Interviewer: The starting design is an antibody Fv against a putative bacterial pterin-4-alpha-carbinolamine dehydratase.

The target is: MQTEKYDQAQIQALLVELNQAHSGWHLEEGKITKQFVFADFVTAFGFMSMVALYAEKMDHHPEWFNVYSKVKVQLTTHDVSGISEKDVRLAKHMDACAASLTEA

The Fv is: VH: QVQLVQSGAEVKKPGASVKVSCKASGYTFTSFEMHWVRQAPGQGLEWMGRIATRYGNTKYAPRLQDRVTMTRDTSTSTVYMELSSLRSEDTAVYYCARLSTDYPSYWGQGTTVTVSS VL: DVVMTQSPLSLPVTLGQPASISCKSSQSKNPYDIFVSYNWFQQRPGQSPRRLIYEKILRDSGVPDRFSGSGSGTDFTLKISRVEAEDVGVYYCMQYFADSITFGQGTRLEIK

Structure prediction before any mutation:
Amino acid sequence: MQTEKYDQAQIQALLVELNQAHSGWHLEEGKITKQFVFADFVTAFGFMSMVALYAEKMDHHPEWFNVYSKVKVQLTTHDVSGISEKDVRLAKHMDACAASLTEA
Amino acid sequence: QVQLVQSGAEVKKPGASVKVSCKASGYTFTSFEMHWVRQAPGQGLEWMGRIATRYGNTKYAPRLQDRVTMTRDTSTSTVYMELSSLRSEDTAVYYCARLSTDYPSYWGQGTTVTVSS
Amino acid sequence: DVVMTQSPLSLPVTLGQPASISCKSSQSKNPYDIFVSYNWFQQRPGQSPRRLIYEKILRDSGVPDRFSGSGSGTDFTLKISRVEAEDVGVYYCMQYFADSITFGQGTRLEIK
Repeated sequence: MQTEKYDQAQIQALLVELNQAHSGWHLEEGKITKQFVFADFVTAFGFMSMVALYAEKMDHHPEWFNVYSKVKVQLTTHDVSGISEKDVRLAKHMDACAASLTEA
Repeated sequence: QVQLVQSGAEVKKPGASVKVSCKASGYTFTSFEMHWVRQAPGQGLEWMGRIATRYGNTKYAPRLQDRVTMTRDTSTSTVYMELSSLRSEDTAVYYCARLSTDYPSYWGQGTTVTVSS
Repeated sequence: DVVMTQSPLSLPVTLGQPASISCKSSQSKNPYDIFVSYNWFQQRPGQSPRRLIYEKILRDSGVPDRFSGSGSGTDFTLKISRVEAEDVGVYYCMQYFADSITFGQGTRLEIK
């Protein structure tokens, strides 16, 4: 079992792919980054709770900050000092959770 | 498709109040906050405040906070902006806008408010 | 209070040529800087504004790829690779932070 670090060209292609379904993903300080903005604190907390269940199941966790209705997310894989498939998979799940809470 | 449709033009005297409406459609109204931005003739954009539509929490620009009130009606998906103690410098086009997200932005068509003595 | 300073304020451009507008925020350093969002808006003559770029670099839905954004910290730039007639209008930079918005003073782009 191996976690592979993506190179710069791979990261750019993955950001294009991520942003096709739900936009907002970009590189910031070497991490895949997105600011989620929700209607209120309860919705932001619900988003974090839904993501926490998935993050625990896959044993891969985000770096994130929450103030009121905003959740700033940064994804990185410490084991490889960079970006891996785990970051992309978690990003896609985060987008799905946010969409379910925003578009319902 | 998302639409923000505002109420029609208003002519007011100094000292009066004006209330502009903005009806939203095409999205889940309570999932997004709404902003109000005005533009005096020949001038730039001035942010007035915002309302979080689920519970009605507001934040106003400090320059206007004593005169502006924003409300919403979730049953009609409508936000309102009321500006009191009107002055000639309040003459402007007033916009509602959905601005603060990774979702696409939308602006209302604008409402012209003219304050003249 | 935060001030957004644009340069230039007036930008005459020949059709097909590039254009560049810079913006600087006076936002002071603080523990919540990670939540500051920087954006660009376009207002064509007689129309409502529309967002072009958010998070300094991301194009909003439906924005042509000739528009691009860049920047670091509190300094950021809007570029148009090849100006078209429909690009005439006023361009505003904007900061979103702590549920508040500040716009720059605007840059008028005209075809000469």

How does it sit, numbering each chain sequentially?

Designer: VH T28, S31, F32 and Y103 gather around the target's C-terminal T102, E103 and A104, while VH R54 and Y55 meet target D40. VL F35 lies across the target strands carrying F65 to V67, K70 and K72, and VL Y96 and D99 also reach K70. VL Y54, E55, I57 and L58 cover target S23, G24 and H26. All structures and binding effects here are model predictions, and experiments might show otherwise.

Interviewer: What does VL Y96D do in CDR-L3?

Designer: It far outperforms the start in silico and becomes the running best. The tyrosine hydrogen-bonds to target K70; aspartate still lies against that lysine and forms a salt bridge, which probably explains the gain. Contacts also shift elsewhere, with VH E33 reaching target S69.

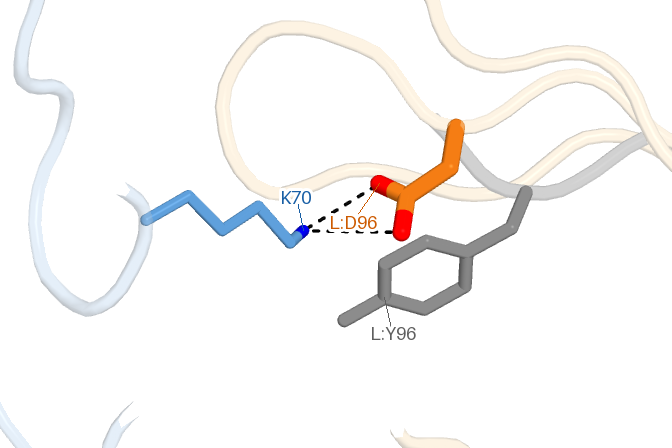
VL Y96D beside target K70, with the old side chain gray, the new one orange and target residues blue. Only one of the repeated predictions is pictured each time, with dashes for its possible hydrogen bonds; the description keeps to bonds found in a majority of the models.

Interviewer: And VH E33F, in CDR-H1?

Designer: It is predicted to be tolerated, without advantage, so the running best stands. A hydrogen bond to target S69 gives way to ring packing against target A39 and Y68, while VH R50 and A52 leave Y68. The exchange seems roughly even.

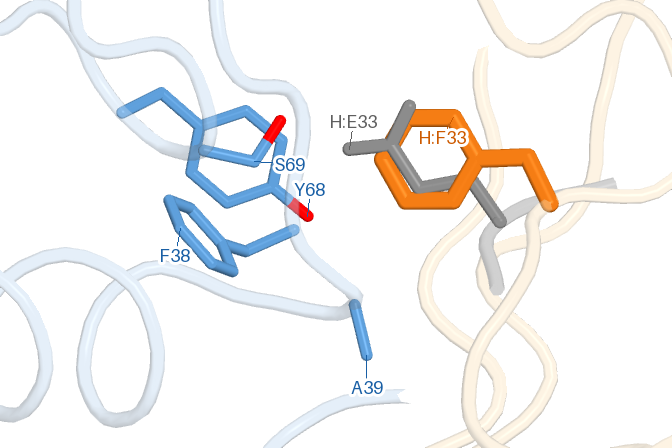
VH E33F with target F38, A39, Y68 and S69.

Interviewer: What about VH R50K/Y103F with VL Y54D?

Designer: That variant underperforms severely in silico. Beforehand, VH R50 touches target Y68, VH Y103 hydrogen-bonds to target E103, and the framework residue VL Y54 bonds to target S23 and G24. Both tyrosine hydroxyls go, but the variant cannot be placed reliably, so the cause stays open.

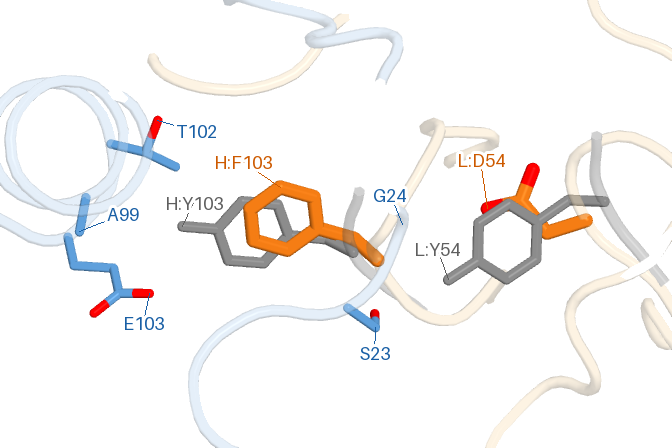
VH Y103F and VL Y54D overlaid on the earlier pose, near target S23, G24, T102 and E103.

Interviewer: Suppose VH E33F/D102N comes with VL A98I?

Designer: The combination is predicted to be advantageous and becomes the running best. VH F33 again meets target A39 and Y68. In CDR-H3, N102 packs against target K34 and hydrogen-bonds to the Q35 backbone, where aspartate only grazed; unlike a carboxylate, its amide can donate a hydrogen bond. VL I98 rests on target V67, which alanine hardly reached. No single mutation can take the credit.

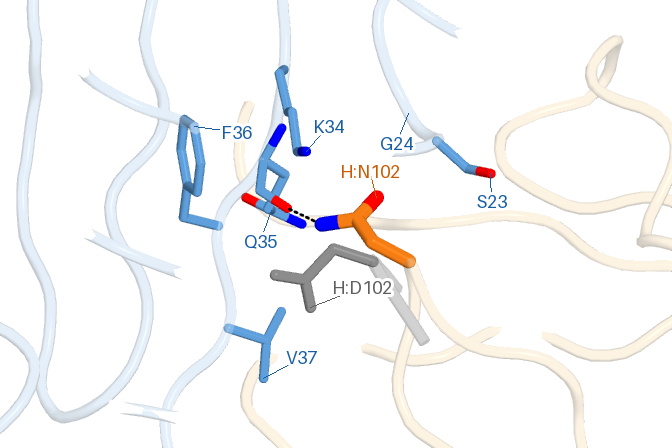
VH D102N with target S23, G24 and K34 through V37.

Interviewer: How does VH T30I/R54H with VL L58D fare?

Designer: It is predicted to be very damaging, and no dependable pose emerges. In the running best, VH T30 skims target A39, VH R54 pairs with target D40, and VL L58 covers target G24 and H26. Weakening a charge pair and putting a charge in place of leucine could both hurt.

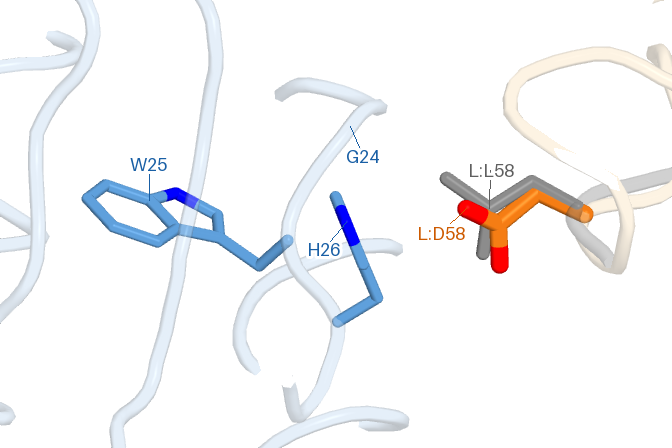
VL L58D overlaid on the earlier pose, beside target G24, W25 and H26.

Interviewer: What happens with VL I98V?

Designer: In silico it is level with the running best, which keeps isoleucine. Valine holds the contact with target V67 and also touches Y68, so either branched hydrophobic residue appears to serve.

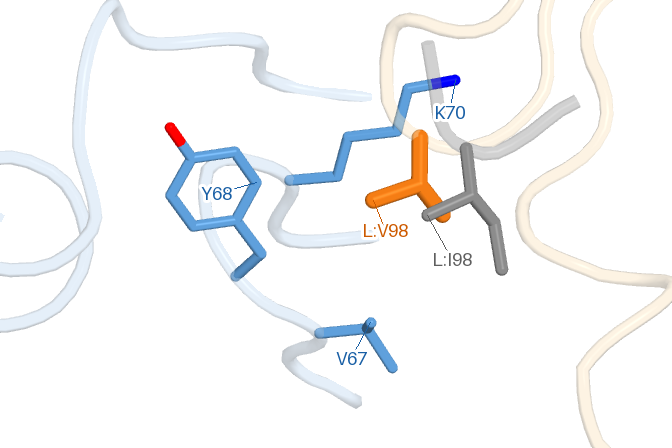
VL I98V with target V67, Y68 and K70.

Interviewer: And VH F33Y?

Designer: It underperforms in silico. Tyrosine stays on target A39 and adds a hydrogen bond to S69, but leaves Y68, and VL F35 loses its backbone bond to target Q35. Accommodating the hydroxyl may cost more than its bond returns.

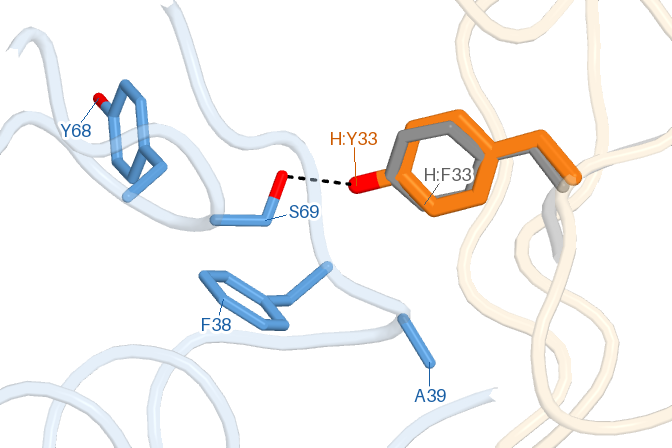
VH F33Y with target F38, A39, Y68 and S69.

Interviewer: What about VH S100K, in CDR-H3?

Designer: The prediction is that it is highly damaging. Serine only brushes target V37, whereas lysine packs there and bonds to its backbone. However, VH Y103 loses its hold on target E103, and VH S31 its packing on target T102. The long side chain may push VH off the target's C-terminus.

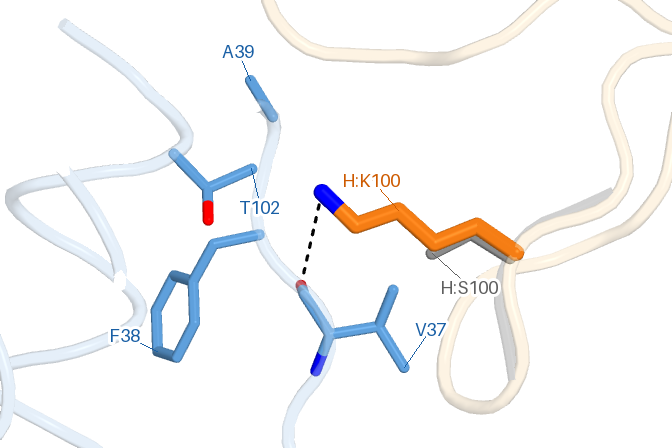
VH S100K with target V37, F38, A39 and T102.

Interviewer: How does VH S31Q/F32L with VL Y54W compare?

Designer: It underperforms by a wide margin in silico. VH Q31 still touches target T102 but lacks serine's bond to its backbone, and VH L32 loses the ring's packing there. VL W54 lies on target S23 and G24 without tyrosine's hydrogen bond. VH Y103 also releases target E103, suggesting a loosened C-terminal grip, though the mutations' effects cannot be separated.

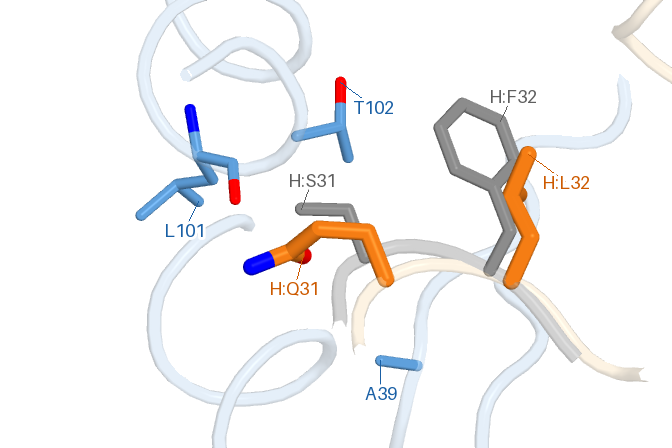
VH S31Q/F32L with target A39, L101 and T102.

Interviewer: And VL D99T, in CDR-L3?

Designer: It is predicted to be tolerated but is not carried forward. In the running best, this aspartate only skirts target Y68 to K70. Threonine gains packing on Y68, perhaps offset by VL F35 losing its bond to target Q35.

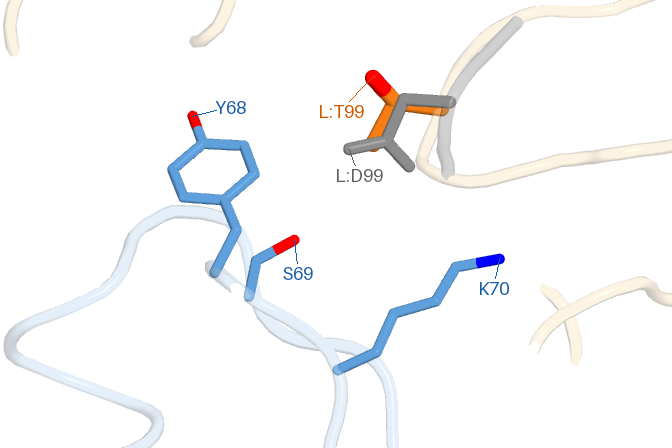
VL D99T with target Y68, S69 and K70.

Interviewer: What does VL L58T do in CDR-L2?

Designer: This mutation is predicted to be severely damaging. Leucine covers target G24 and H26, while the shorter, more polar threonine makes no lasting contact. VL Y54 and E55 also lose their contacts with those residues, so leucine probably seats the whole patch.

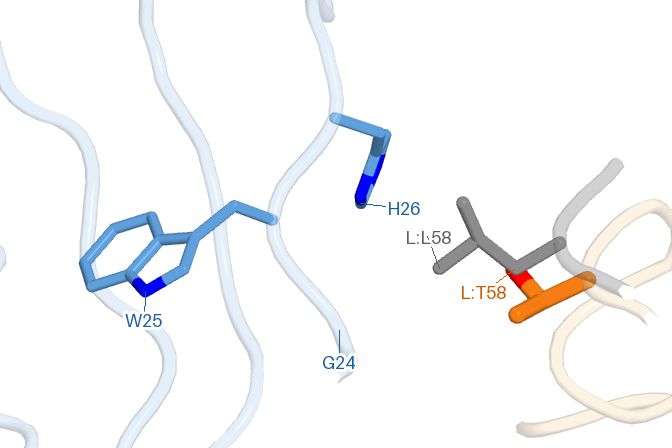
VL L58T with target G24, W25 and H26.

Interviewer: What about VH S31G?

Designer: It comes out about even in silico, and serine stays. Glycine gives up the packing and hydrogen bond at target T102, but VH T28 picks up both kinds of contact with target E103, which may compensate.

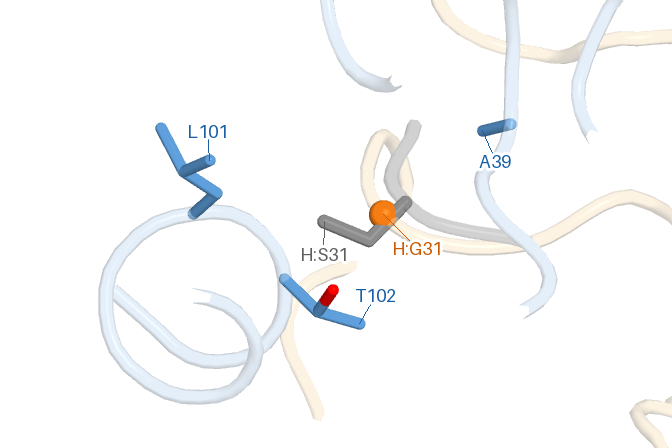
VH S31G with target A39, L101 and T102.

Interviewer: And VH F32Y/S100L with VL F35Y?

Designer: In silico it underperforms heavily, with no trustworthy pose to inspect. All three side chains grow: VH 32 beside target T102, VH 100 beside target V37, and VL 35 on the target strands around V67. Crowding is plausible, but its location is unknown.

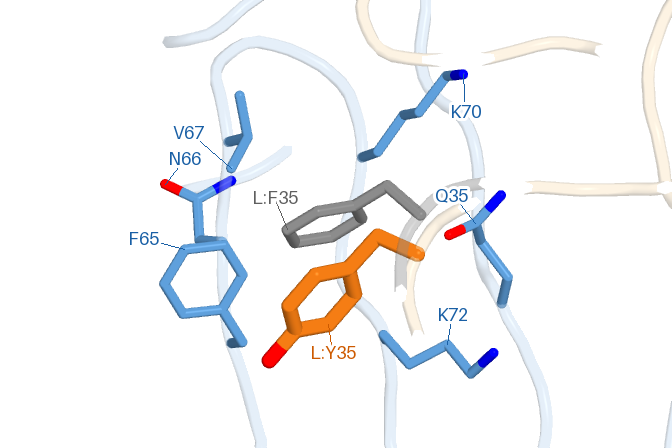
VL F35Y with target Q35, F65, N66, V67, K70 and K72.

Interviewer: How does VH T101V fare in CDR-H3?

Designer: Valine is predicted to be tolerated, leaving the running best unchanged. It packs against target V37, which the similarly shaped threonine scarcely reaches, while VH F33 loses target Y68. One contact seems to replace another.

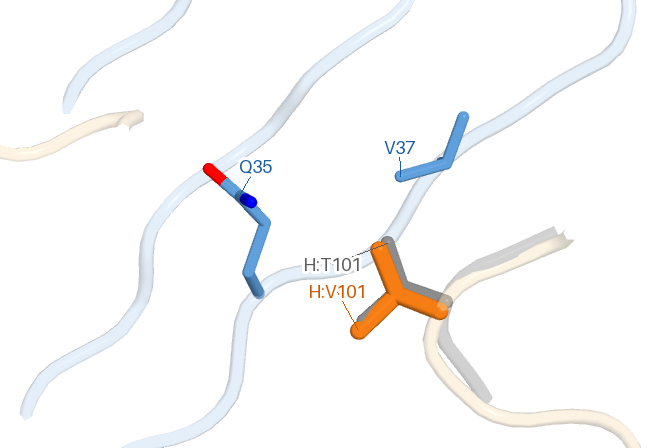
VH T101V with target Q35 and V37.

Interviewer: What about VH F33H?

Designer: It roughly matches the running best in silico, so phenylalanine remains. Histidine leaves target Y68 but keeps packing on A39 and hydrogen-bonds to its backbone, apparently a fair trade.

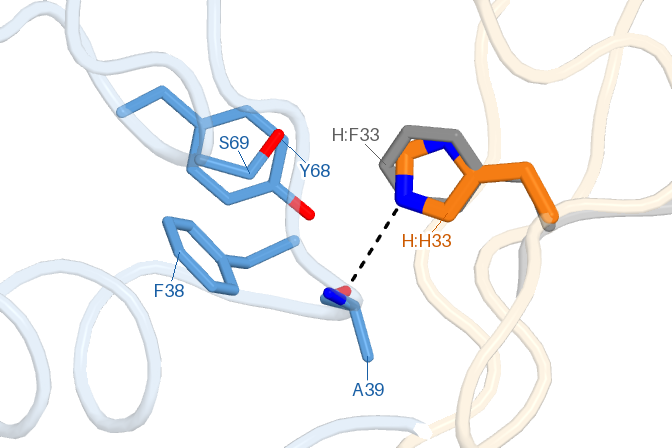
VH F33H with target F38, A39, Y68 and S69.

Interviewer: And VH N102L?

Designer: That is predicted to be damaging. Leucine packs against target K34 and F36, but its side chain cannot make asparagine's bond to the Q35 backbone. VH S31 and Y103 also lose contacts at the target's C-terminus, so that bond may help position CDR-H3.

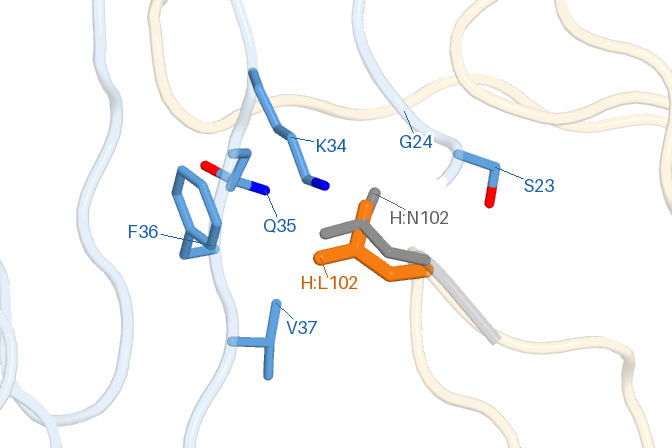
VH N102L with target S23, G24 and K34 through V37.

Interviewer: What does VH Y55R do in CDR-H2?

Designer: It outperforms the running best in silico and replaces it. Tyrosine merely rests on target D40, while arginine adds a salt bridge. VH R54 gives up its own bridge to D40 and settles on target A39, and VH N57 bonds to target Y68. The benefit may come from this whole rearrangement.

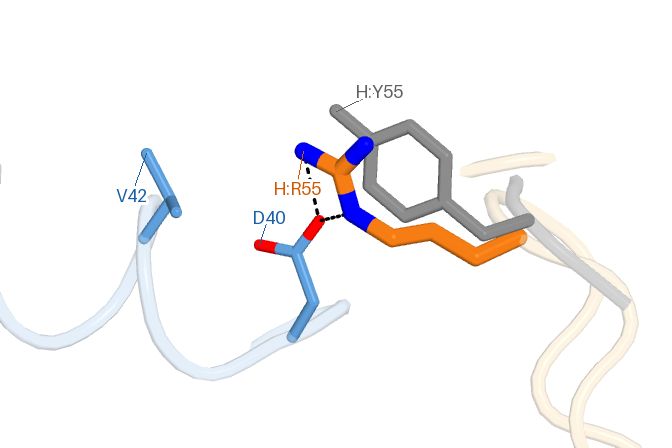
VH Y55R with target D40 and V42.

Interviewer: How about VH S31D/F32V with VL Y54E?

Designer: It is predicted to be strongly damaging, and its placement is too uncertain to give contacts. VH S31 and F32 otherwise hold target T102, and VL Y54 holds target G24. Removing two rings and adding an acid near the target's acidic tail may all contribute.

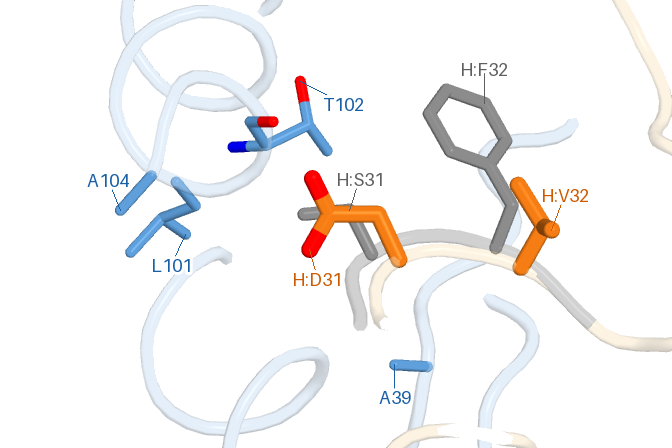
VH S31D/F32V with target A39, L101, T102 and A104.

Interviewer: Which variant ranks highest overall?

Designer: The one with VH E33F/Y55R/D102N and VL Y96D/A98I, which far outperforms the start in silico and has a confidently predicted interface.

Its sequence is: VH: QVQLVQSGAEVKKPGASVKVSCKASGYTFTSFFMHWVRQAPGQGLEWMGRIATRRGNTKYAPRLQDRVTMTRDTSTSTVYMELSSLRSEDTAVYYCARLSTNYPSYWGQGTTVTVSS VL: DVVMTQSPLSLPVTLGQPASISCKSSQSKNPYDIFVSYNWFQQRPGQSPRRLIYEKILRDSGVPDRFSGSGSGTDFTLKISRVEAEDVGVYYCMQDFIDSITFGQGTRLEIK

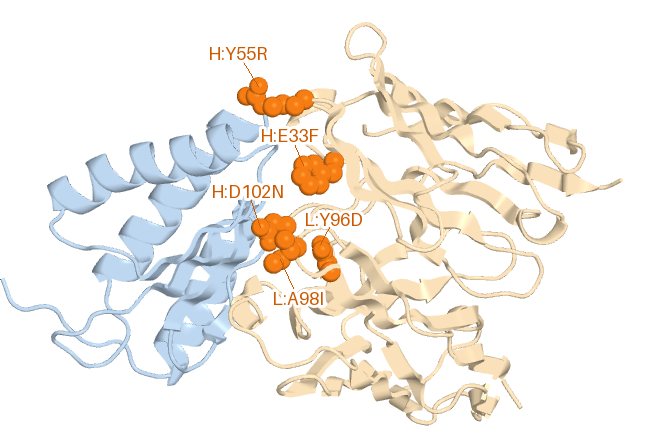
The whole final complex, with the target pale blue, the binder pale orange and side chains that differ from the start as orange spheres.

Interviewer: What does this target want from a binder?

Designer: The predictions favor complementary charges at two sites: aspartate at VL 96 for target K70, and arginine at VH 55 for target D40. They also favor leucine at VL 58 over target G24 and H26, and asparagine at VH 102 for the target's Q35 backbone. Single mutations support each of these.

Aromatic rings carry much of the remaining modelled interface, with VH F32 and Y103 on the target's C-terminus, VL F35 on its strands and VL Y54 on its G24. These change only in combinations, so their individual importance is less certain. There is latitude for phenylalanine or histidine at VH 33, serine or glycine at VH 31, and isoleucine or valine at VL 98.

The predictions disfavor a long side chain at VH 100, tyrosine at VH 33, leucine at VH 102 and short polar residues at VL 58. They also argue against gaining a local contact at the expense of the grip on target T102 and E103.